# Tuning a nanobody against a bacterial transcriptional regulator

The target is a transcriptional regulator from Pseudomonadota, possibly a single domain of it: MKLEEAAKQLEALGNPTRLAIYRILIRHGKDGCPVGEIRKKLDIPASTLSHHIGKLVNAGLITQERDSRSLFCKADLTNMDTLMTFLARNCCAEESCFQIAS

The starting nanobody, numbered sequentially rather than by an antibody scheme, is: QVQLAESGGGLVQAGGSLRLSCAASGRTDSISFWGWFRQAPGKERDFVAGILWFLGITYYADSVKGRFTITRDNYKNTLYLQMDSLKPEDTAVYYCKGELVTDDSPEPEDVWGQGTLVTVSS

Predicted starting complex, target first:
């Protein structure tokens, strides 16, 4: 993962509405959540939700799929784990972490 | 610089059980996905099971669901594959794979172990 990509993902999550959308989707795990249910939970206009979903998709944080009757959003769980790894890797490489623990 | 070493392969009768181990060494904090693949003679490597490092979410190929269990021991930096109700079609070389997060690529860098042979006799 490149620094610029990680920064775009963090910027996309740095909005209260988009963070709320993401937290709804992460709770649904692999199954995802219908867009209509997200809209009801957040009580926001459909156009506003569509705008924010677009930003999350563009950053690679969520995906959309169409069921025969519904549009579903899912958190990209692999990408989130990659972002967390990117942020945490090389922790304490220039100092001893065991000194902190004792 | 992550190294993976598999062990635990062998010969087992159909219906039997086997546990594979994959020991990781080096900068293991770069692993985002850790998993098992297998390659039967004359076929491509196929996904078997995997786990996400931080989220702990497990994935299984349909052919092994309910029979195989992936686990990890973070203290030992070891990934396990418990294989129960083994069938002859499970015969393959099993490879441990780590997907590493790097600064150099938008895609993860792959690290593979040497493989361990599992033979299931009927």
């Amino acid at each position: 993962m490149k620094l610029e990509e990680a920064a775009k993902q963090l910027e996309a999550l740095g909005n209260p509405t988009r963070l709320a959308i993401y937290r709804i989707l992460i709770r649904h795990g692999k199954d995802g959540c219908p867009v209509g249910e997200i809209r009801k939970k957040l009580d926001i206009p459909a156009s506003t939700l569509s705008h924010h979903i677009g930003k999350l998709v563009n950053a690679g944080l969520i995906t959309q799929e169409r069921d025969s009757r519904s549009l579903f959003c899912k958190a990209d769980l692999t990408n989130m784990d990659t972002l967390m790894t990117f942020l945490a890797r090389n922790c304490c490489a220039e100092e001893s972490c065991f000194q902190i623990a004792s | 610089q992550v190294q993976l070493a598999e062990s635990g392969g062998g010969l087992v009768q159909a219906g039997g059980s086997l546990r594979l181990s994959c020991a990781a060494s080096g900068r293991t904090d770069s692993i985002s996905f850790w998993g098992w693949f297998r390659q039967a003679p004359g076929k491509e490597r196929d996904f078997v099971a995997g786990i996400l490092w931080f989220l702990g979410i497990t994935y299984y190929a349909d052919s092994v669901k309910g029979r195989f269990t992936i686990t990890r021991d973070n203290y030992k930096n070891t990934l396990y594959l418990q294989m129960d109700s083994l069938k002859p079609e499970d015969t393959a070389v099993y490879y441990c794979k780590g997907e590493l997060v790097t600064d150099d690529s938008p895609e993860p860098e792959d690290v593979w172990g040497q493989g361990t042979l599992v033979t299931v006799s009927s």

All structures and binding effects described here are computed predictions, not measurements.

## Round 1

What does F54G+L55F+S105D, spanning CDR2 and CDR3, do to the starting design?

Result: The modelled interaction gets much weaker, and the starting design remains the current lead. Binder Phe54 and Leu55 hydrogen-bond through their backbones to target Asp81, with hydrophobic neighbors on either side, while binder Ser105 pairs backbones with target Met1. The variant has no reliable placement, and the three mutations' effects cannot be separated.

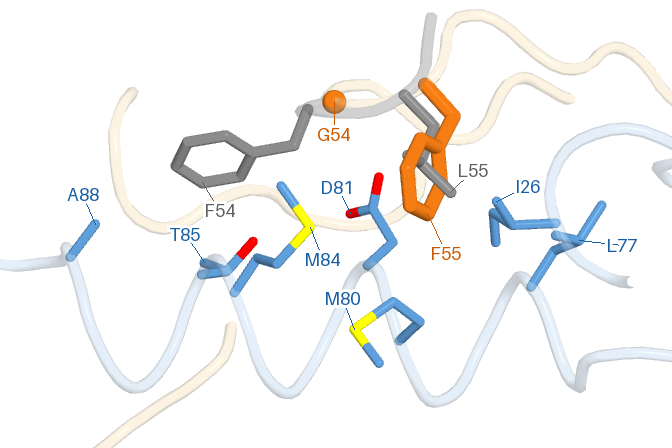
L55F and F54G near target Leu77, Asp81 and Met84, with old side chains gray, new ones orange and target residues blue. Dashes in these pictures mark polar contacts in a single prediction; only those that persist from model to model count as bonds in the text.

## Round 2

How does L52I in CDR2 fare?

Result: It weakens the modelled interaction and is dropped. Binder Leu52 rests against target Leu77, Thr78 and Asp81, but with isoleucine the binding position becomes uncertain. The two are equal in size, so isoleucine's branching nearer the backbone may be the problem.

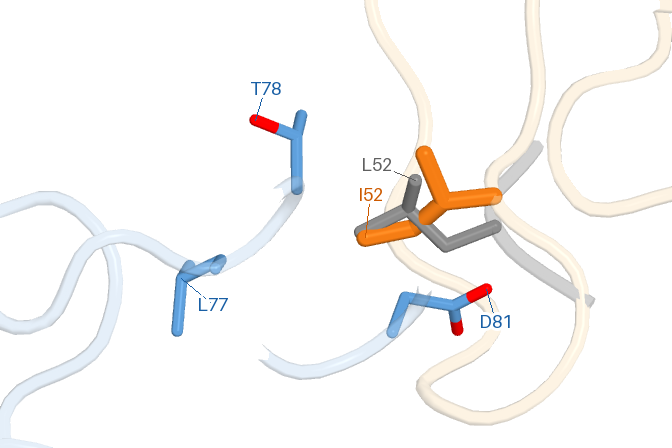
L52I beside target Leu77, Thr78 and Asp81.

## Round 3

What follows from S30H+V101A, in CDR1 and CDR3?

Result: The modelled interaction is far weaker, so the current lead stays. Binder Ser30 only grazes the target, whereas binder Val101 nestles among target Thr82, Thr85, Phe86 and Arg89. No dependable pose emerges. Alanine may underfill that site, though histidine could also contribute.

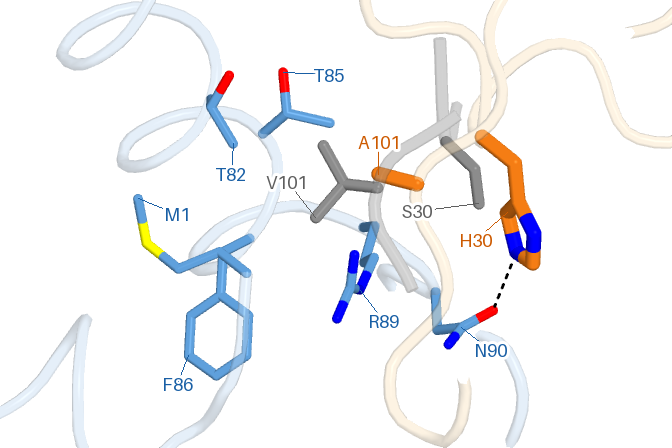
V101A and S30H with target Thr82, Thr85, Phe86 and Arg89.

## Round 4

What happens with S32A in CDR1?

Result: A weaker modelled interaction rules it out. Binder Ser32 lies against target Thr85, and the alanine variant cannot be placed with confidence. Only a hydroxyl is removed, which suggests that this group matters, although no hydrogen bond from it to the target is seen.

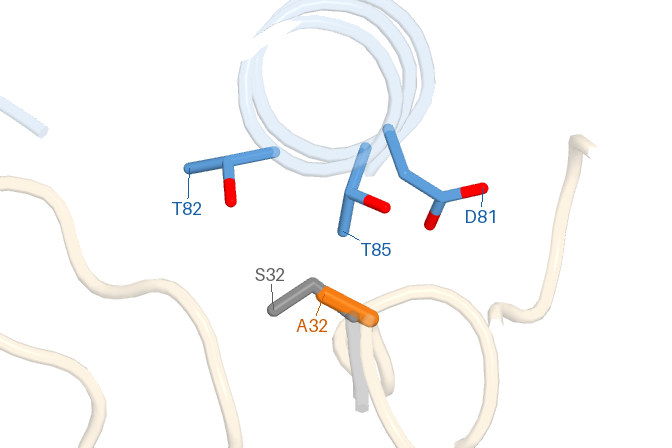
S32A near target Asp81, Thr82 and Thr85.

## Round 5

How does R27Y+Y59F+D103Y, one mutation per CDR, compare?

Result: The modelled interaction weakens, and the current lead stands. Binder Arg27 hydrogen-bonds to target Asn90, binder Tyr59 meets target Lys30, and binder Asp103 forms a salt bridge with target Arg89. The variant's pose is unresolved. Losing the charge pair is a plausible cause, but it is not tested alone.

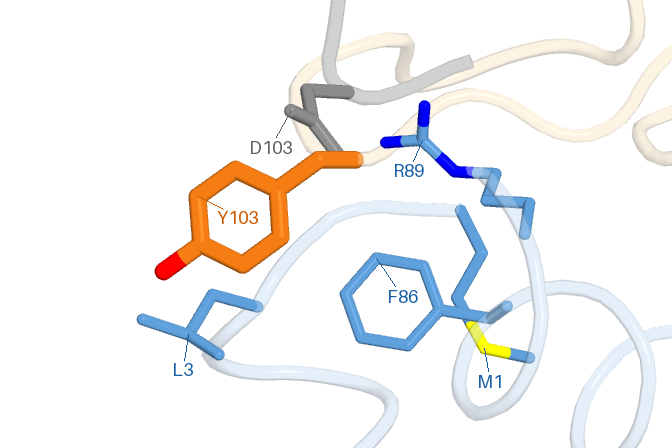
D103Y laid onto the earlier design's pose, near target Met1, Phe86 and Arg89.

## Round 6

What about S30D+L52Y, in CDR1 and CDR2?

Result: This pair makes the modelled interaction much weaker and is discarded. No trustworthy pose is found. Tyrosine may be too bulky for the place binder Leu52 occupies beside target Leu77, Thr78 and Asp81, while the effect of the new charge at binder position 30 is unknown.

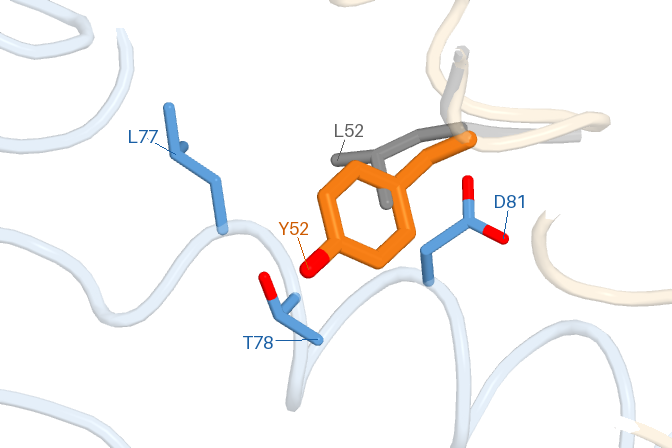
L52Y laid onto the earlier design's pose, beside target Leu77, Thr78 and Asp81.

## Round 7

What does L55Y do in CDR2?

Result: The modelled interaction becomes far weaker, leaving the current lead in place. Binder Leu55 fits against target Leu77 and Asp81, and tyrosine leaves the complex without a well-defined arrangement. Together with the phenylalanine of round 1, this suggests that the site suits an aliphatic side chain better than a ring.

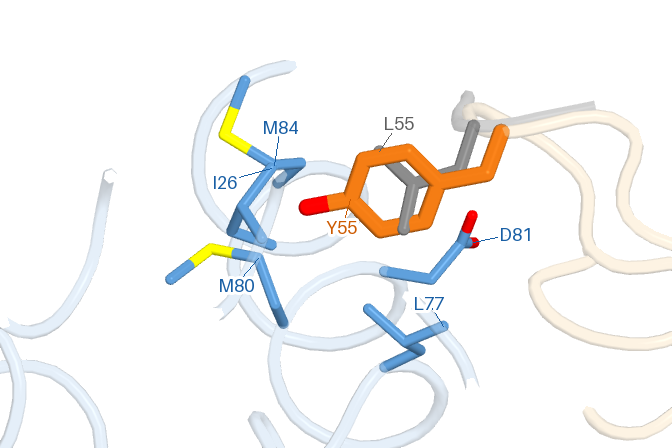
L55Y among target Ile26, Leu77, Met80, Asp81 and Met84.

## Round 8

Where does F54Y+Y59F, both in CDR2, leave the design?

Result: The modelled interaction is about unchanged, and the current lead is kept. The nanobody, however, sits differently. Binder Tyr54 lies by target Ser50, His51 and Gly54, its backbone bonding to that serine, and binder Phe59 has no stable partner. The tie therefore says little about tolerance at the original site.

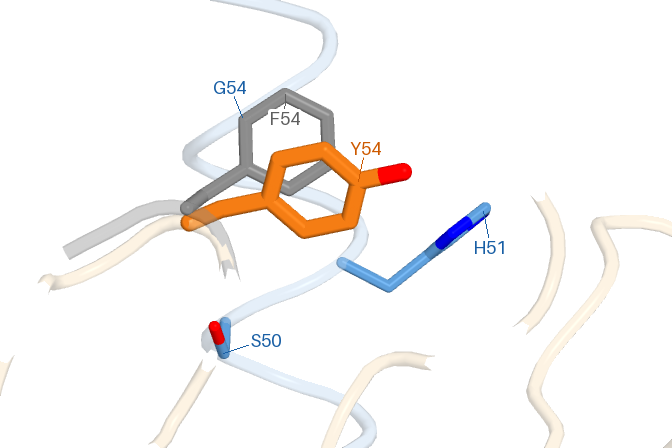
F54Y near target Ser50, His51 and Gly54, with the old binder laid onto the new pose.

## Round 9

What is the effect of W53M in CDR2?

Result: The modelled interaction gets stronger, and this variant becomes the current lead. Binder Trp53 makes a backbone hydrogen bond to target Asp81, which Met53 merely brushes. Elsewhere, binder Ser30 gains a hydrogen bond to target Arg89, and binder Pro106 reaches target Lys2. A slimmer, flexible side chain may let the loops settle more favorably.

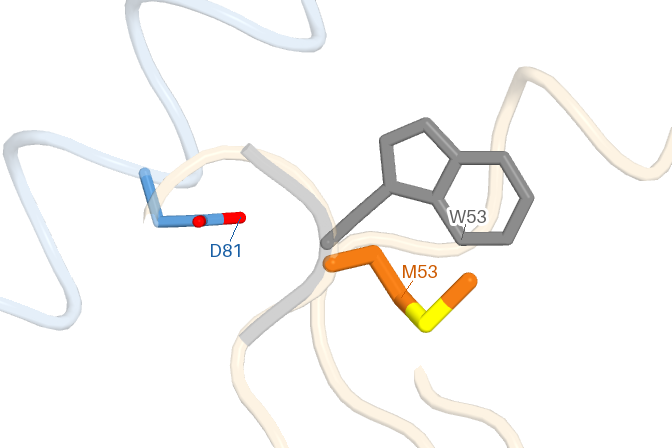
W53M beside target Asp81.

## Round 10

What comes of L52G+I57V+S105A, in CDR2 and CDR3?

Result: The modelled interaction strengthens, and all three mutations join the current lead. Binder Gly52 gives up nearly all of leucine's contacts, Val57 touches target Lys30 as well as Leu77, and Ala105 keeps the backbone bond to target Met1. Binder Phe33 and Tyr59 now reach target Thr78, while binder Pro106 leaves target Lys2. Smaller residues may make room for those rings, but no single mutation can take the credit.

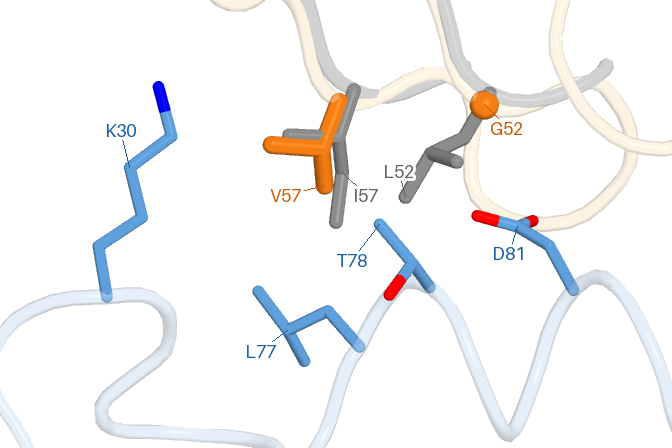
I57V and L52G near target Lys30, Leu77, Thr78 and Asp81.

## Round 11

How does the design respond to S32N in CDR1?

Result: With a much weaker modelled interaction, the variant is set aside. Asparagine replaces the serine lying against target Thr85, and the pose becomes unreliable. Since alanine also fares poorly, this position appears to need both small size and polarity.

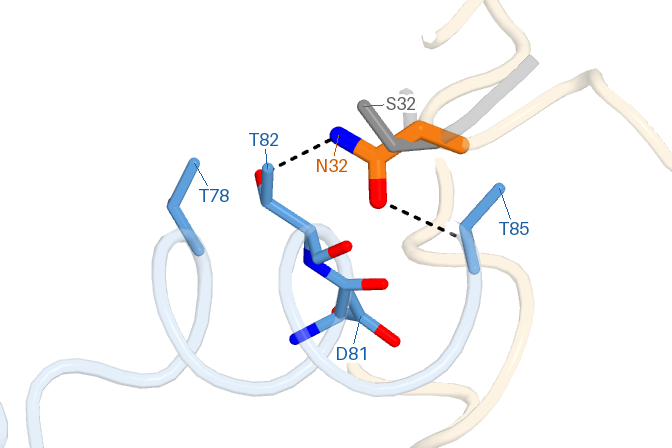
S32N near target Thr78, Asp81, Thr82 and Thr85.

## Round 12

What does G52L+T58I+L100V, in CDR2 and CDR3, bring?

Result: The modelled interaction holds roughly level, so the current lead is retained. Binder Leu52 recovers its contacts with target Leu77, Thr78 and Asp81, Ile58 preserves a backbone bond to target Lys30, and Val100 has no steady partner. Binder Ser32 and Met53 engage target Asp81, but binder Phe33 and Tyr59 leave target Thr78, and binder Val57 leaves target Lys30. These gains and losses seem to cancel.

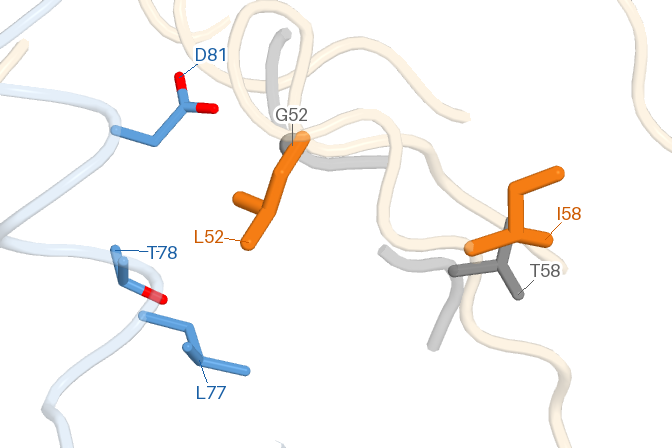
G52L and T58I with target Leu77, Thr78 and Asp81.

## Round 13

How does T58Y+D103Q, in CDR2 and CDR3, turn out?

Result: The modelled interaction is far weaker, and neither mutation is kept. Binder Tyr58 retains the backbone bond to target Lys30, but neutral Gln103 cannot replace aspartate's salt bridge to target Arg89. Binder Asp29 and Ser30 also lose that arginine, and binder Phe33 loses target Thr78. The unraveling around Arg89 points toward D103Q, without clearing T58Y.

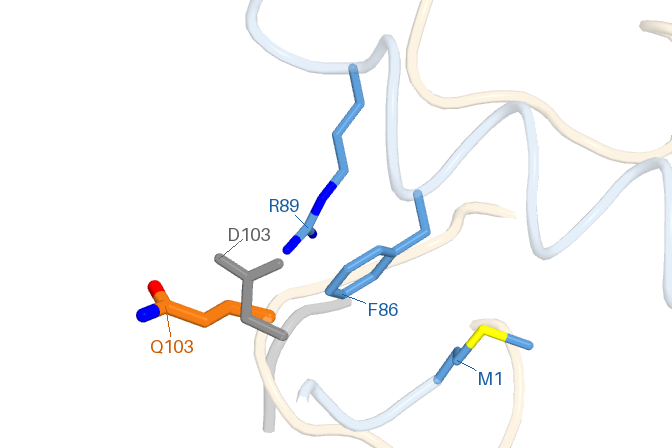
D103Q near target Met1, Phe86 and Arg89.

## Round 14

What happens with R27Q+L100V, in CDR1 and CDR3?

Result: A stronger modelled interaction makes this variant the current lead. Binder Gln27 gives up arginine's hydrogen bond to target Asn90 and only skims the surface, while neither leucine nor valine at binder position 100 holds a steady contact. The contacts do not explain the gain. Removing a positive charge near target Arg89 is one possibility.

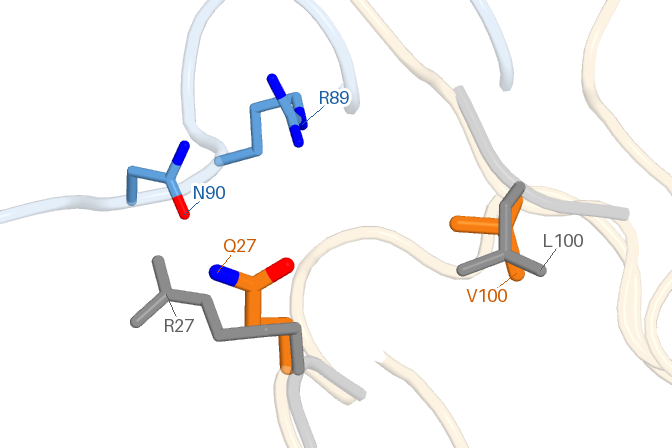
R27Q and L100V with target Arg89 and Asn90.

## Round 15

What does F54Y+Y59P+P108T, in CDR2 and CDR3, produce?

Result: The modelled interaction gets much weaker, and the current lead stays. Binder Phe54 lies against target Asp81 and Met84, Tyr59 spans target Lys30 and Thr78, and Pro108 is marginal to the interface. No convincing pose remains. Proline may distort the strand at position 59, though any of the mutations could contribute.

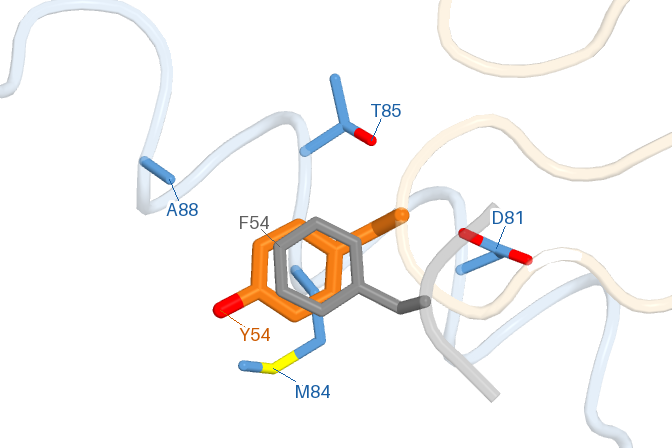
F54Y near target Asp81, Met84, Thr85 and Ala88.

## Round 16

How does S32H+D104W, in CDR1 and CDR3, compare?

Result: The pair weakens the modelled interaction and is not adopted. Binder His32 reaches target Asp81, Thr82 and Thr85, hydrogen-bonding to Thr82, while binder Trp104, like the aspartate, hardly meets target Lys2. Binder Phe33 loses target Thr78. Histidine may crowd its neighbor, though tryptophan's share is unknown; added contacts do not guarantee a better prediction.

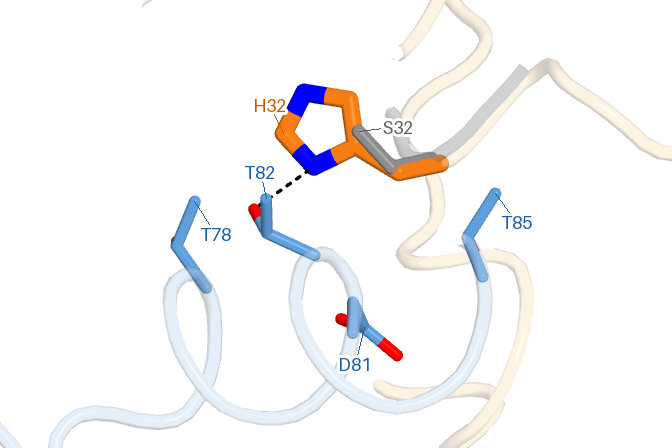
S32H among target Thr78, Asp81, Thr82 and Thr85.

## Round 17

What follows from V101Y+P108Y, both in CDR3?

Result: The modelled interaction weakens sharply, so both are dropped. Binder Val101 fills the space by target Thr82, Thr85 and Phe86 and bonds through its backbone to target Arg89, whereas binder Pro108 just grazes target Thr82. The variant has no clear pose. Read with round 3, this hints at a valine-sized site, although both rounds include a second mutation.

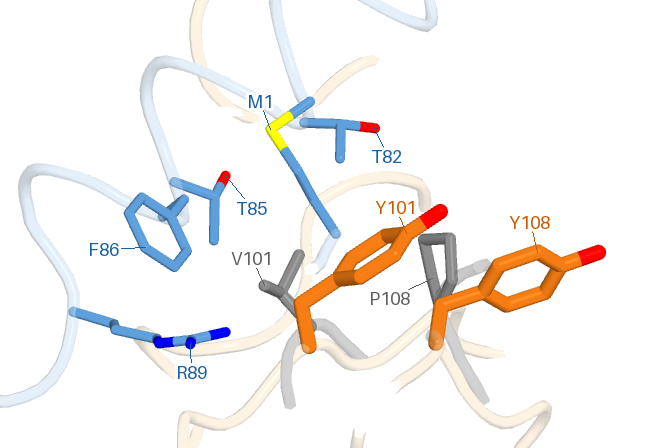
V101Y and P108Y with target Thr82, Thr85, Phe86 and Arg89.

## Round 18

What does Y59R do in CDR2?

Result: The modelled interaction is much weaker, and the current lead is unchanged. Binder Arg59 keeps tyrosine's contact with target Thr78 but not with Lys30. Binder Val57 also loses that lysine, and binder Phe33 loses target Thr78. A positive charge is probably unwelcome beside Lys30, where a ring can rest against the lysine's hydrocarbon stem.

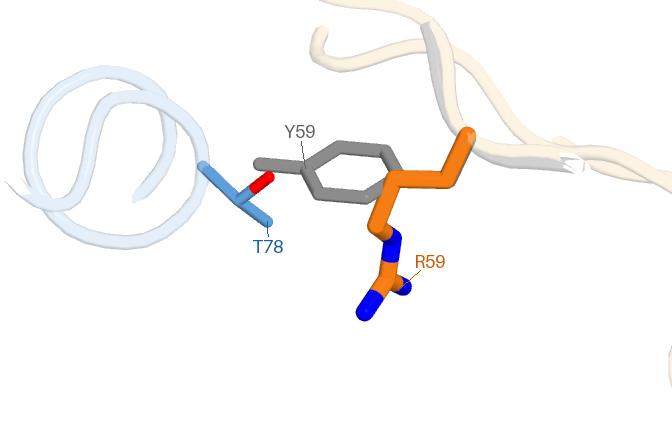
Y59R near target Thr78, with the old binder laid onto the new pose.

## The final design

The best design comes from round 14 and carries R27Q+L52G+W53M+I57V+L100V+S105A. Its modelled interaction is much stronger than the starting design's, and its interface is confidently predicted.

Its sequence is: QVQLAESGGGLVQAGGSLRLSCAASGQTDSISFWGWFRQAPGKERDFVAGIGMFLGVTYYADSVKGRFTITRDNYKNTLYLQMDSLKPEDTAVYYCKGEVVTDDAPEPEDVWGQGTLVTVSS

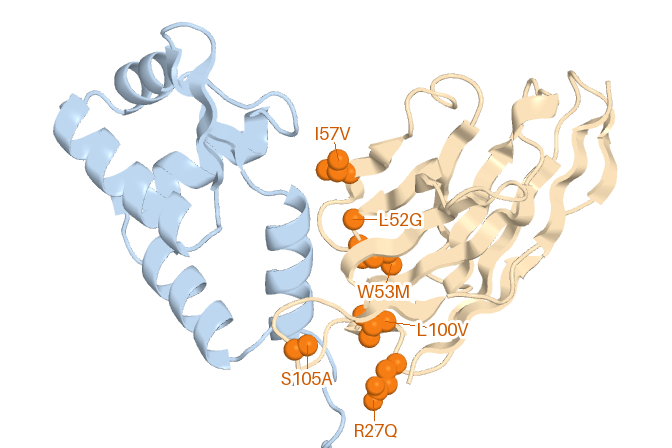
The whole final complex, with the target pale blue, the binder pale orange and side chains that differ from the start as orange spheres.

## What this target wants from a binder

The predictions favor a binder that covers the target's helical face from Leu77 to Phe86. Binder Phe54 and Leu55 supply hydrophobic side chains and backbone bonds to target Asp81, small polar Ser32 meets target Thr85, and compact Val101 sits by target Phe86. Binder Phe33 and Tyr59 lay their rings against target Thr78.

On the neighboring loops, the predictions favor acidic and small polar groups around target Arg89, provided by binder Asp103, Asp29 and Ser30. Binder Thr58 holds target Lys30, and binder Thr102 and Ala105 hold target Met1, all through the backbone, so side-chain identity may matter less there.

Methionine is preferred over tryptophan at binder position 53, and glycine or leucine both work at 52. The clearest things to avoid, each tested alone, are alanine or asparagine at 32, isoleucine at 52, tyrosine at 55 and arginine at 59. Combined mutations also caution against resizing Val101 or removing the charge of Asp103.